# Mutating a minibinder against a DUF3791 domain-containing protein

The target is a DUF3791 domain-containing protein from Eubacteriales, and the sequence used may be a single domain of it. Its binding site is largely helical, with aromatic and small nonpolar side chains flanked by charged ones.

Target sequence: MNKINEYKMAMISIFEEKYGWSEIQAQKAIKDYDFQNAVKKCNYVALHDDPEVWVDAIYDWVNNRHELLEM

Starting minibinder, 92 residues: SDLEEIAAQIAEVEAFIAEVEALGLTPEEQRAVDRQHALIKSNQQKAIAYKEKADSPDSEEAKEYEGYVELVRFPIEPFMLLLGDLFKLKTQ

Structure prediction before any mutation:
Amino acid sequence: MNKINEYKMAMISIFEEKYGWSEIQAQKAIKDYDFQNAVKKCNYVALHDDPEVWVDAIYDWVNNRHELLEM
Amino acid sequence: SDLEEIAAQIAEVEAFIAEVEALGLTPEEQRAVDRQHALIKSNQQKAIAYKEKADSPDSEEAKEYEGYVELVRFPIEPFMLLLGDLFKLKTQ
């Protein structure tokens, strides 16, 4: 299991334990924020923070996005 | 330089934060804004610190610097989407 996948599994666990989200909700939020692409572009320095730092930021981001969907 | 460029980008984001905050945010909305803003500022400070420590362009510190520059740039797009959503919500 590579470093990104191990980190993402830790993030999913925190979304589930701290915020009561399903695994599907957690995976969608990580994808919508495009977190994996960010990790690759920054040469993995994002993983220097505890996963909860990114989980908290992404959680609040998702829950405050009022999207006007393109029709 | 990259540090000057990201400082200018951050200044633009901070000006928009002030505009959105002036419209009145709930505590939950304010927390979401604060968390994204803190990520950008924290990563900017790390980029500055690693640039100061780097002895050469090939050092590990120079690589960390380049990484943190990108980690400042990356969250700007999702942050601008959040701010845009809040702006639209408060002005409708």

The binder's second helix faces target Asp49, Trp54, Asp56 and Asp60, while its third runs from target His48 past Tyr33 and Trp61 to Arg65. All structures and outcomes here are computed predictions, and none comes from a binding experiment.

Each candidate mutates the running best, initially the starting design, and is compared with it. Mutated positions always belong to the binder.

## Glu52 to Asp, Glu64 to Met, Leu71 to Arg

Glu52 has no steady target contact, Glu64 hydrogen-bonds to target His48, and Leu71 lies against target Cys42, Val45, Ala46 and Trp54. The mutations are predicted to destabilize the complex severely. Met64 keeps only nonpolar contact with that histidine, and Arg71 trades the tryptophan for a salt bridge to target Asp49. A charge probably suits this nonpolar patch poorly.

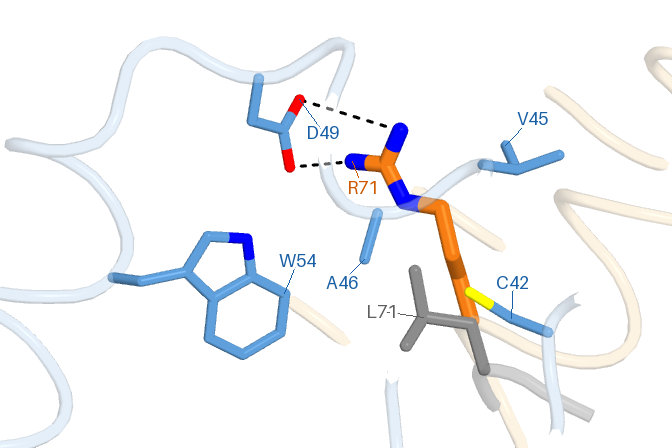
Leu71 to Arg beside target Cys42, Val45, Ala46, Asp49 and Trp54, with the old side chain gray, the new one orange and target residues blue. Only one of the repeated predictions is pictured each time, with dashes for its possible hydrogen bonds; the text counts only contacts that most of the models share.

## Arg35 to Asp, Leu81 to Glu, Leu86 to Asn

Arg35 forms salt bridges with target Asp56 and Asp60, Leu81 rests against target Arg65, and Leu86 grazes target Asn64. The result is a large predicted loss. No reliable pose emerges, so repulsion between Asp35 and the target's aspartates is only a possible cause.

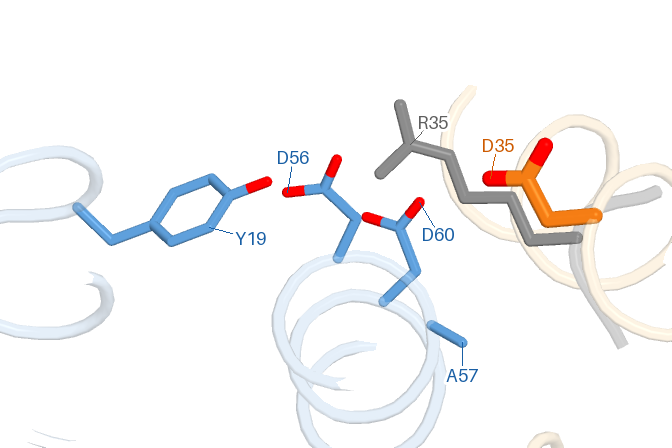
Arg35 to Asp, overlaid on the earlier design's pose, with target Asp56, Ala57 and Asp60.

## Arg31 to Leu, Lys46 to Asn, Leu81 to Phe

Arg31 pairs with target Asp60, Lys46 pairs with target Asp49, and Leu81 contacts target Arg65. Computed binding goes down. None of the replacements holds a steady contact, and removing positive charges from opposite these aspartates plausibly contributes.

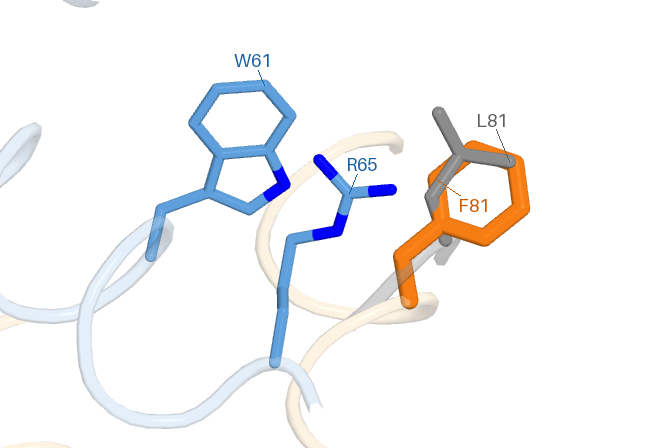
Leu81 to Phe near target Trp61 and Arg65.

## Glu29 to Arg, Glu64 to Asn, Phe74 to Trp

Glu29 brushes target Asn64, Glu64 bonds to target His48, and Phe74 sits against target Asp34 and Ala38. This candidate underperforms badly in silico. Trp74 additionally reaches target Tyr33, Asn37 and Lys41, but position 64 gives up its hydrogen bond and binder Arg35 loses target Ala57. The bulkier ring may shift the binder's seating.

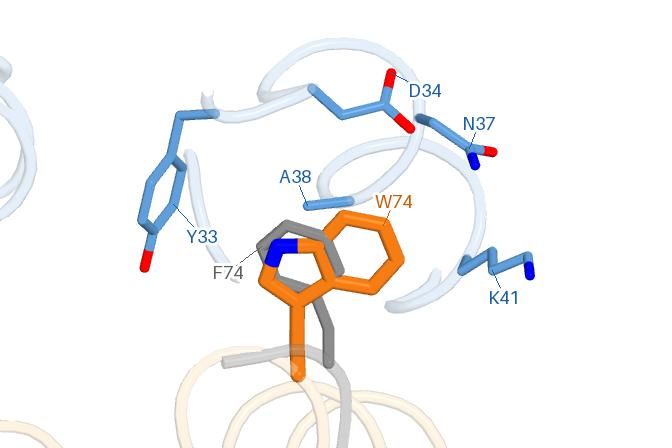
Phe74 to Trp among target Tyr33, Asp34, Asn37, Ala38 and Lys41.

## Glu28 to Asn, Ala32 to Asn, Gln36 to Met

Glu28 is peripheral, Ala32 fits against target Asp60 and Asn64, and Gln36 hydrogen-bonds to target Tyr33 and the Ala57 backbone. The set is predicted to be very damaging. Asn32 retains only the aspartate, and Met36 touches the alanine without either hydrogen bond. Crowding at 32 and lost polarity at 36 are both plausible causes.

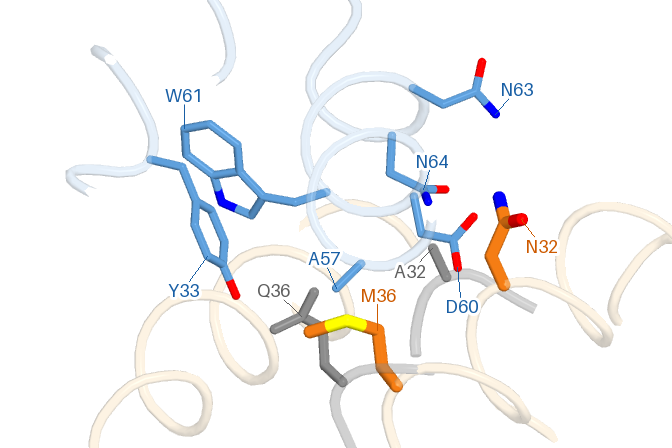
Gln36 to Met and Ala32 to Asn facing target Tyr33, Ala57, Asp60 and Asn64.

## Leu39 to Tyr, Glu64 to Phe, Leu82 to Phe

Leu39 contacts target Trp54 and Ala57, Glu64 bonds to target His48, and Leu82 nestles among target Trp61, Asn64 and Arg65. Computed binding falls steeply. Tyr39 turns to target Asp49 and Val53, Phe64 to target Val45, and Phe82 to target Asp60 and Asn64. Both leucine positions lose their tryptophan contacts, suggesting that the rings fit poorly.

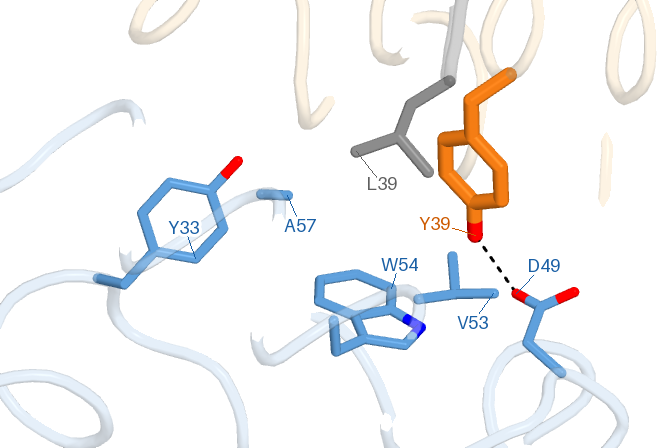
Leu39 to Tyr with target Asp49, Val53, Trp54 and Ala57.

## Arg35 to Glu, Glu70 to Asp, Asp85 to His

Arg35 bridges target Asp56 and Asp60, Glu70 touches target Lys41 and Cys42, and Asp85 pairs with target Arg65. The mutations are predicted to destabilize the complex. Glu35 places a negative charge beside both aspartates, Asp70 loses the lysine, and His85 makes no salt bridge. Poorer charge matching is the likely explanation.

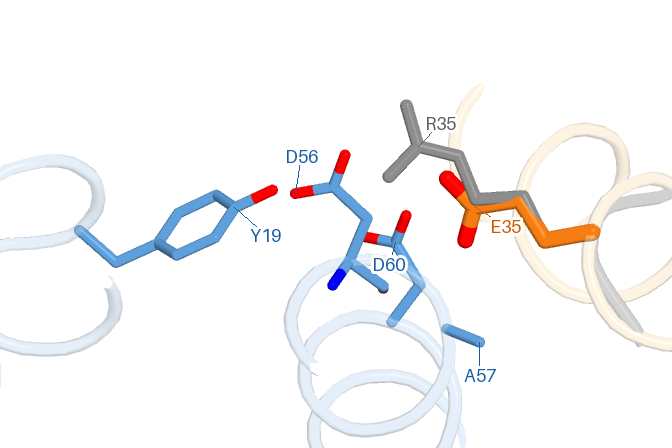
Arg35 to Glu opposite target Asp56, Ala57 and Asp60.

## Arg31 to Glu, Asp85 to Leu, Leu86 to Asn

Arg31 and Asp85 form salt bridges with target Asp60 and Arg65, respectively, and Leu86 skims target Asn64. A large predicted loss follows. Glu31 has no steady partner, and Leu85 moves to target Asn64 and Leu68. A new hydrogen bond from Asn86 to that asparagine apparently cannot replace the lost charge pairs.

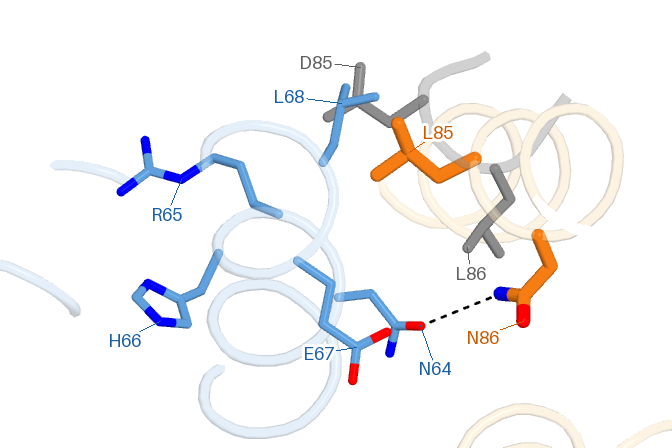
Asp85 to Leu and Leu86 to Asn along target Asn64, Arg65, His66, Glu67 and Leu68.

## Glu29 to Asn, Arg35 to His, Asn43 to Tyr

Glu29 and Asn43 lightly touch target Asn64 and Asp49, respectively, while Arg35 bridges target Asp56 and Asp60. The candidate strongly underperforms in silico. Asn29, His35 and Tyr43 hydrogen-bond to target Asn64, Asp60 and Asp49 in turn, but the salt bridges at 35 disappear. The contacts do not clearly explain a loss this large.

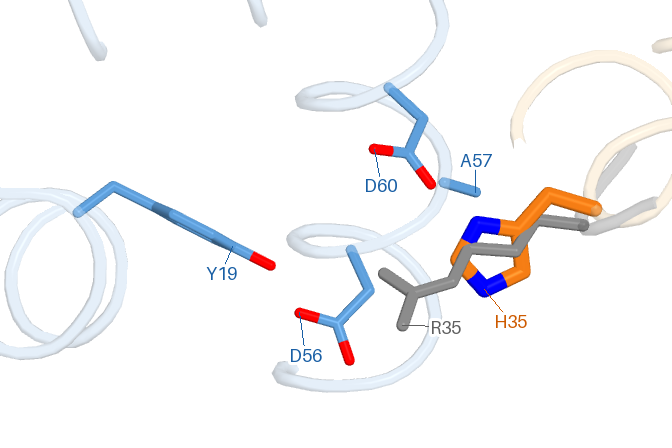
Arg35 to His beside target Asp56, Ala57 and Asp60.

## Glu28 to Gln, Glu70 to Asp, Leu71 to Phe

Glu28 grazes target Asn63 and Asn64, Glu70 touches target Lys41 and Cys42, and Leu71 covers the patch around target Val45. Computed binding drops. Phe71 keeps all the leucine's partners, whereas Asp70 loses the lysine. The shorter acid may contribute, but the cause is unclear.

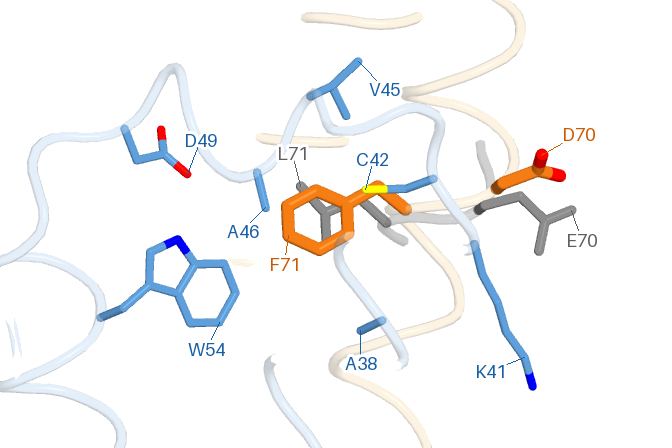
Leu71 to Phe and Glu70 to Asp with target Lys41, Cys42, Val45, Ala46 and Trp54.

## Arg31 to Glu, Leu81 to Asn, Leu82 to Ala

Arg31 pairs with target Asp60, both leucines contact target Arg65, and Leu82 also meets target Trp61 and Asn64. The combination is predicted to be highly damaging. Glu31 loses the salt bridge, Asn81 hardly reaches the arginine, and Ala82 keeps only the asparagine. Lost nonpolar coverage probably compounds the charge reversal.

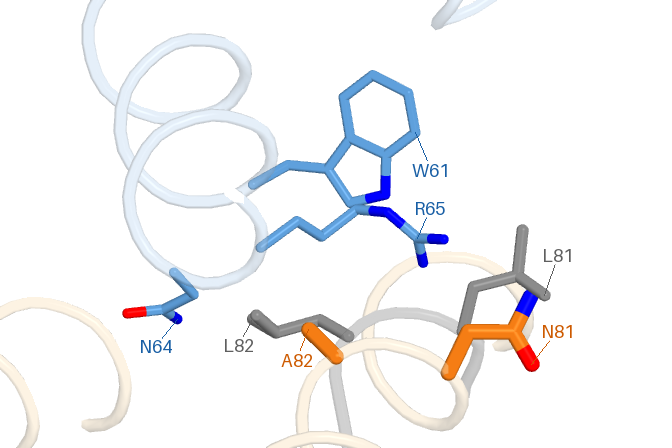
Leu82 to Ala and Leu81 to Asn near target Trp61, Asn64 and Arg65.

## Arg35 to Gln, Leu71 to Val, Asp85 to Arg

Arg35 engages target Asp56 and Asp60, Leu71 the patch around target Val45, and Asp85 target Arg65. Computed binding declines sharply, and the starting design remains the running best. With no dependable pose, the reasons are speculative: Val71 may underfill its patch, and Arg85 may repel the target's arginine.

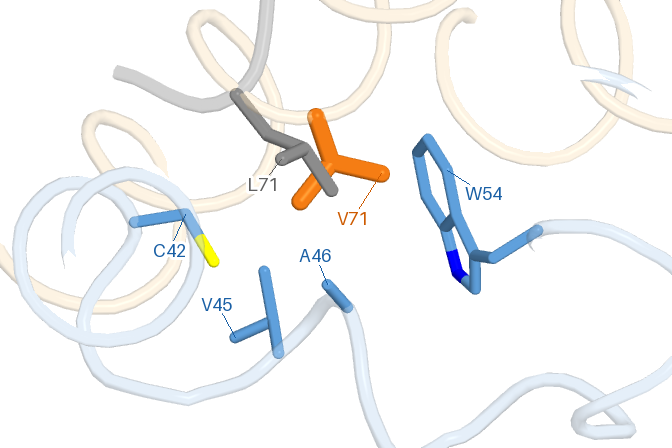
Leu71 to Val with target Cys42, Val45, Ala46 and Trp54.

## Asp2 to Glu, Lys63 to His, Pro78 to Gln

Asp2 and Lys63 have no steady target contacts. Pro78 lies against target Tyr33 and Trp61, and its backbone hydrogen-bonds to the latter. The mutations are predicted to stabilize the complex, and this candidate becomes the running best.

Gln78 keeps those contacts and adds a hydrogen bond to the target Tyr33 backbone, while binder Gln36 shifts from that tyrosine to target Trp61. Glu2 stays clear of the target, and His63 only brushes target Asn43. Position 78 is the likeliest contributor, perhaps also because replacing proline relieves helix strain, but it is not tested alone.

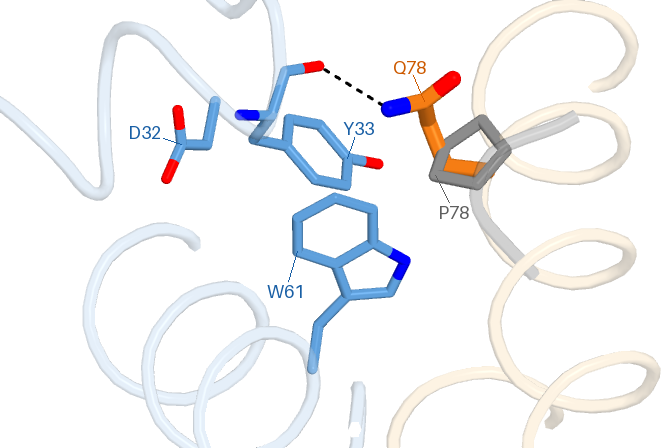
Pro78 to Gln beside target Asp32, Tyr33 and Trp61.

## Leu39 to Tyr, Gln78 to Leu, Phe79 to Tyr

Leu39 contacts target Trp54, Gln78 engages target Tyr33 and Trp61, and Phe79 grazes the latter. The outcome is a large predicted loss. Tyr39 keeps its tryptophan but again extends to target Asp49 and Val53, Leu78 lacks the hydrogen bond to the tyrosine, and Tyr79 makes no steady contact. Both candidates with Tyr39 fare badly, which suggests excess bulk there.

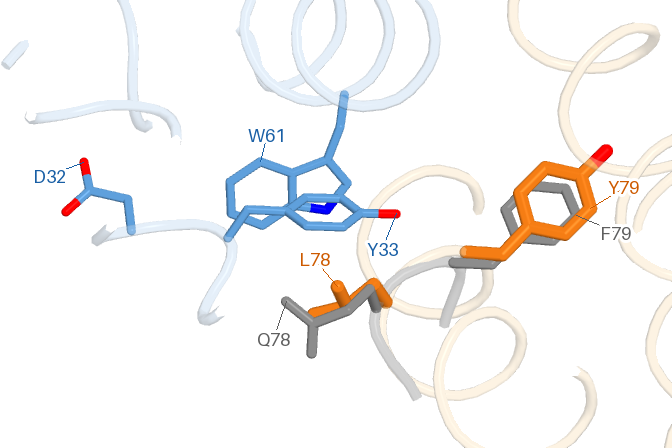
Gln78 to Leu and Phe79 to Tyr near target Asp32, Tyr33 and Trp61.

## Glu28 to Gln, Glu29 to Tyr, Phe74 to Val

Both glutamates skim target Asn64, and Phe74 rests against target Tyr33, Asp34 and Ala38. This candidate underperforms in silico. Gln28 and Tyr29 gain backbone hydrogen bonds to the asparagine, but Val74 loses the aspartate and binder Tyr68 loses target His48. Valine may be too small for this surface.

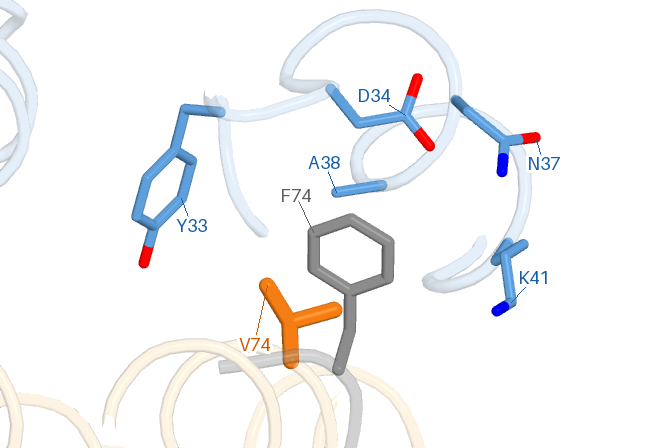
Phe74 to Val with target Tyr33, Asp34 and Ala38.

## Lys46 to Arg, Leu71 to Phe, Pro75 to Leu

Lys46 pairs with target Asp49, Leu71 covers target Cys42, Val45, Ala46 and Trp54, and Pro75 only just reaches target Tyr33 and Trp54. The result is a predicted gain, and all three mutations enter the running best.

Arg46 and Phe71 keep their predecessors' partners, while Leu75 settles against target Trp54. Binder Leu81 gains target Trp61, although binder Glu70 loses its contacts. Better tryptophan coverage and a more regular helix without the proline are plausible, unseparated causes.

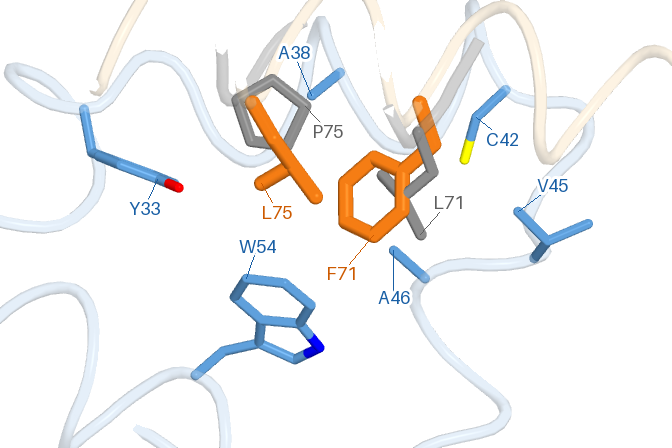
Leu71 to Phe and Pro75 to Leu around target Tyr33, Cys42, Val45, Ala46 and Trp54.

## Glu28 to Arg, Arg35 to Leu, Gln78 to Arg

Glu28 is peripheral, Arg35 bridges target Asp56 and Asp60, and Gln78 bonds to the target Tyr33 backbone. The set is predicted to be tolerated, with no clear change, and is not carried forward. Leu35 still contacts target Asp56 and Ala57, and Arg78 still contacts target Tyr33 and Trp61. The lost salt bridges and hydrogen bond thus appear dispensable in this combination, though compensation cannot be excluded.

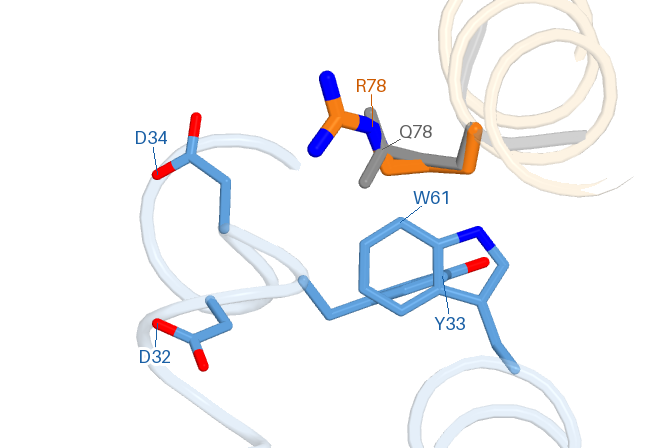
Gln78 to Arg beside target Asp32, Tyr33, Asp34 and Trp61.

## Glu28 to Gln, Glu64 to Asp, Phe71 to Leu

Glu28 grazes target Asn63 and Asn64, Glu64 bonds to target His48, and Phe71 covers the patch around target Val45. Computed binding is essentially unchanged, so the running best stands. Asp64 trades the hydrogen bond for contact with that valine, and Leu71 keeps the ring's partners. Neither that bond nor the ring seems essential, which hints that the previous gain came from position 75 or 46.

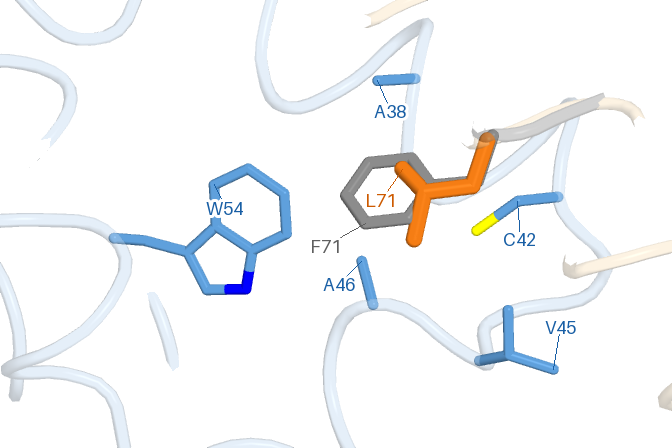
Phe71 to Leu with target Cys42, Val45, Ala46 and Trp54.

## The overall best design

The best design carries Asp2 to Glu, Lys46 to Arg, Lys63 to His, Leu71 to Phe, Pro75 to Leu and Pro78 to Gln. It far outperforms the starting design in silico, and its interface is predicted with confidence.

Final sequence: SELEEIAAQIAEVEAFIAEVEALGLTPEEQRAVDRQHALIKSNQQRAIAYKEKADSPDSEEAHEYEGYVEFVRFLIEQFMLLLGDLFKLKTQ

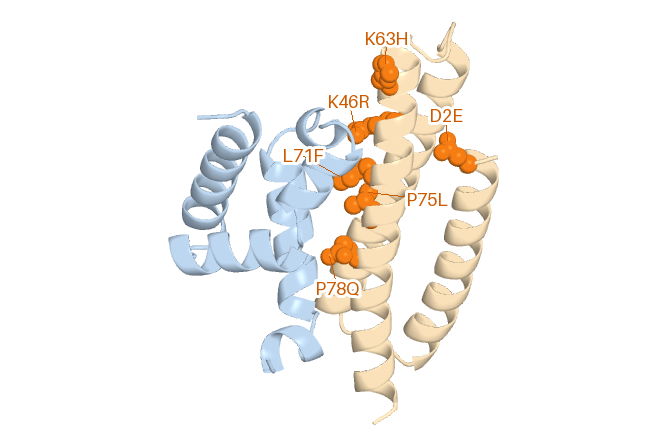
The final complex, with the target pale blue, the binder pale orange and side chains that differ from the start as orange spheres.

## What the predictions favor

Because mutations always come in groups, these preferences are inferences. The predictions favor nonpolar coverage of the target's tryptophans: binder Leu39, Leu75 and Leu or Phe at 71 against Trp54, and binder Leu81 and Leu82 against Trp61. Beside target Tyr33, they favor binder Phe74 and a long polar side chain, Gln or Arg, at 78. The best design has no proline at 75 or 78.

Around this core they favor matched charges: binder Arg31 opposite target Asp60, Arg or Lys at 46 opposite target Asp49, and binder Asp85 opposite target Arg65. Position 35 suits Arg, with Leu tolerated in one combination. Binder Ala32, Gln36 and an acid at 64 are also worth keeping.

Candidates fare worse in silico with acids at 31 or 35, Tyr at 39, Arg or Val at 71, Trp or Val at 74, or replacements at 81, 82 or 85. Extra peripheral hydrogen bonds do not rescue designs that lose central contacts or charge pairs.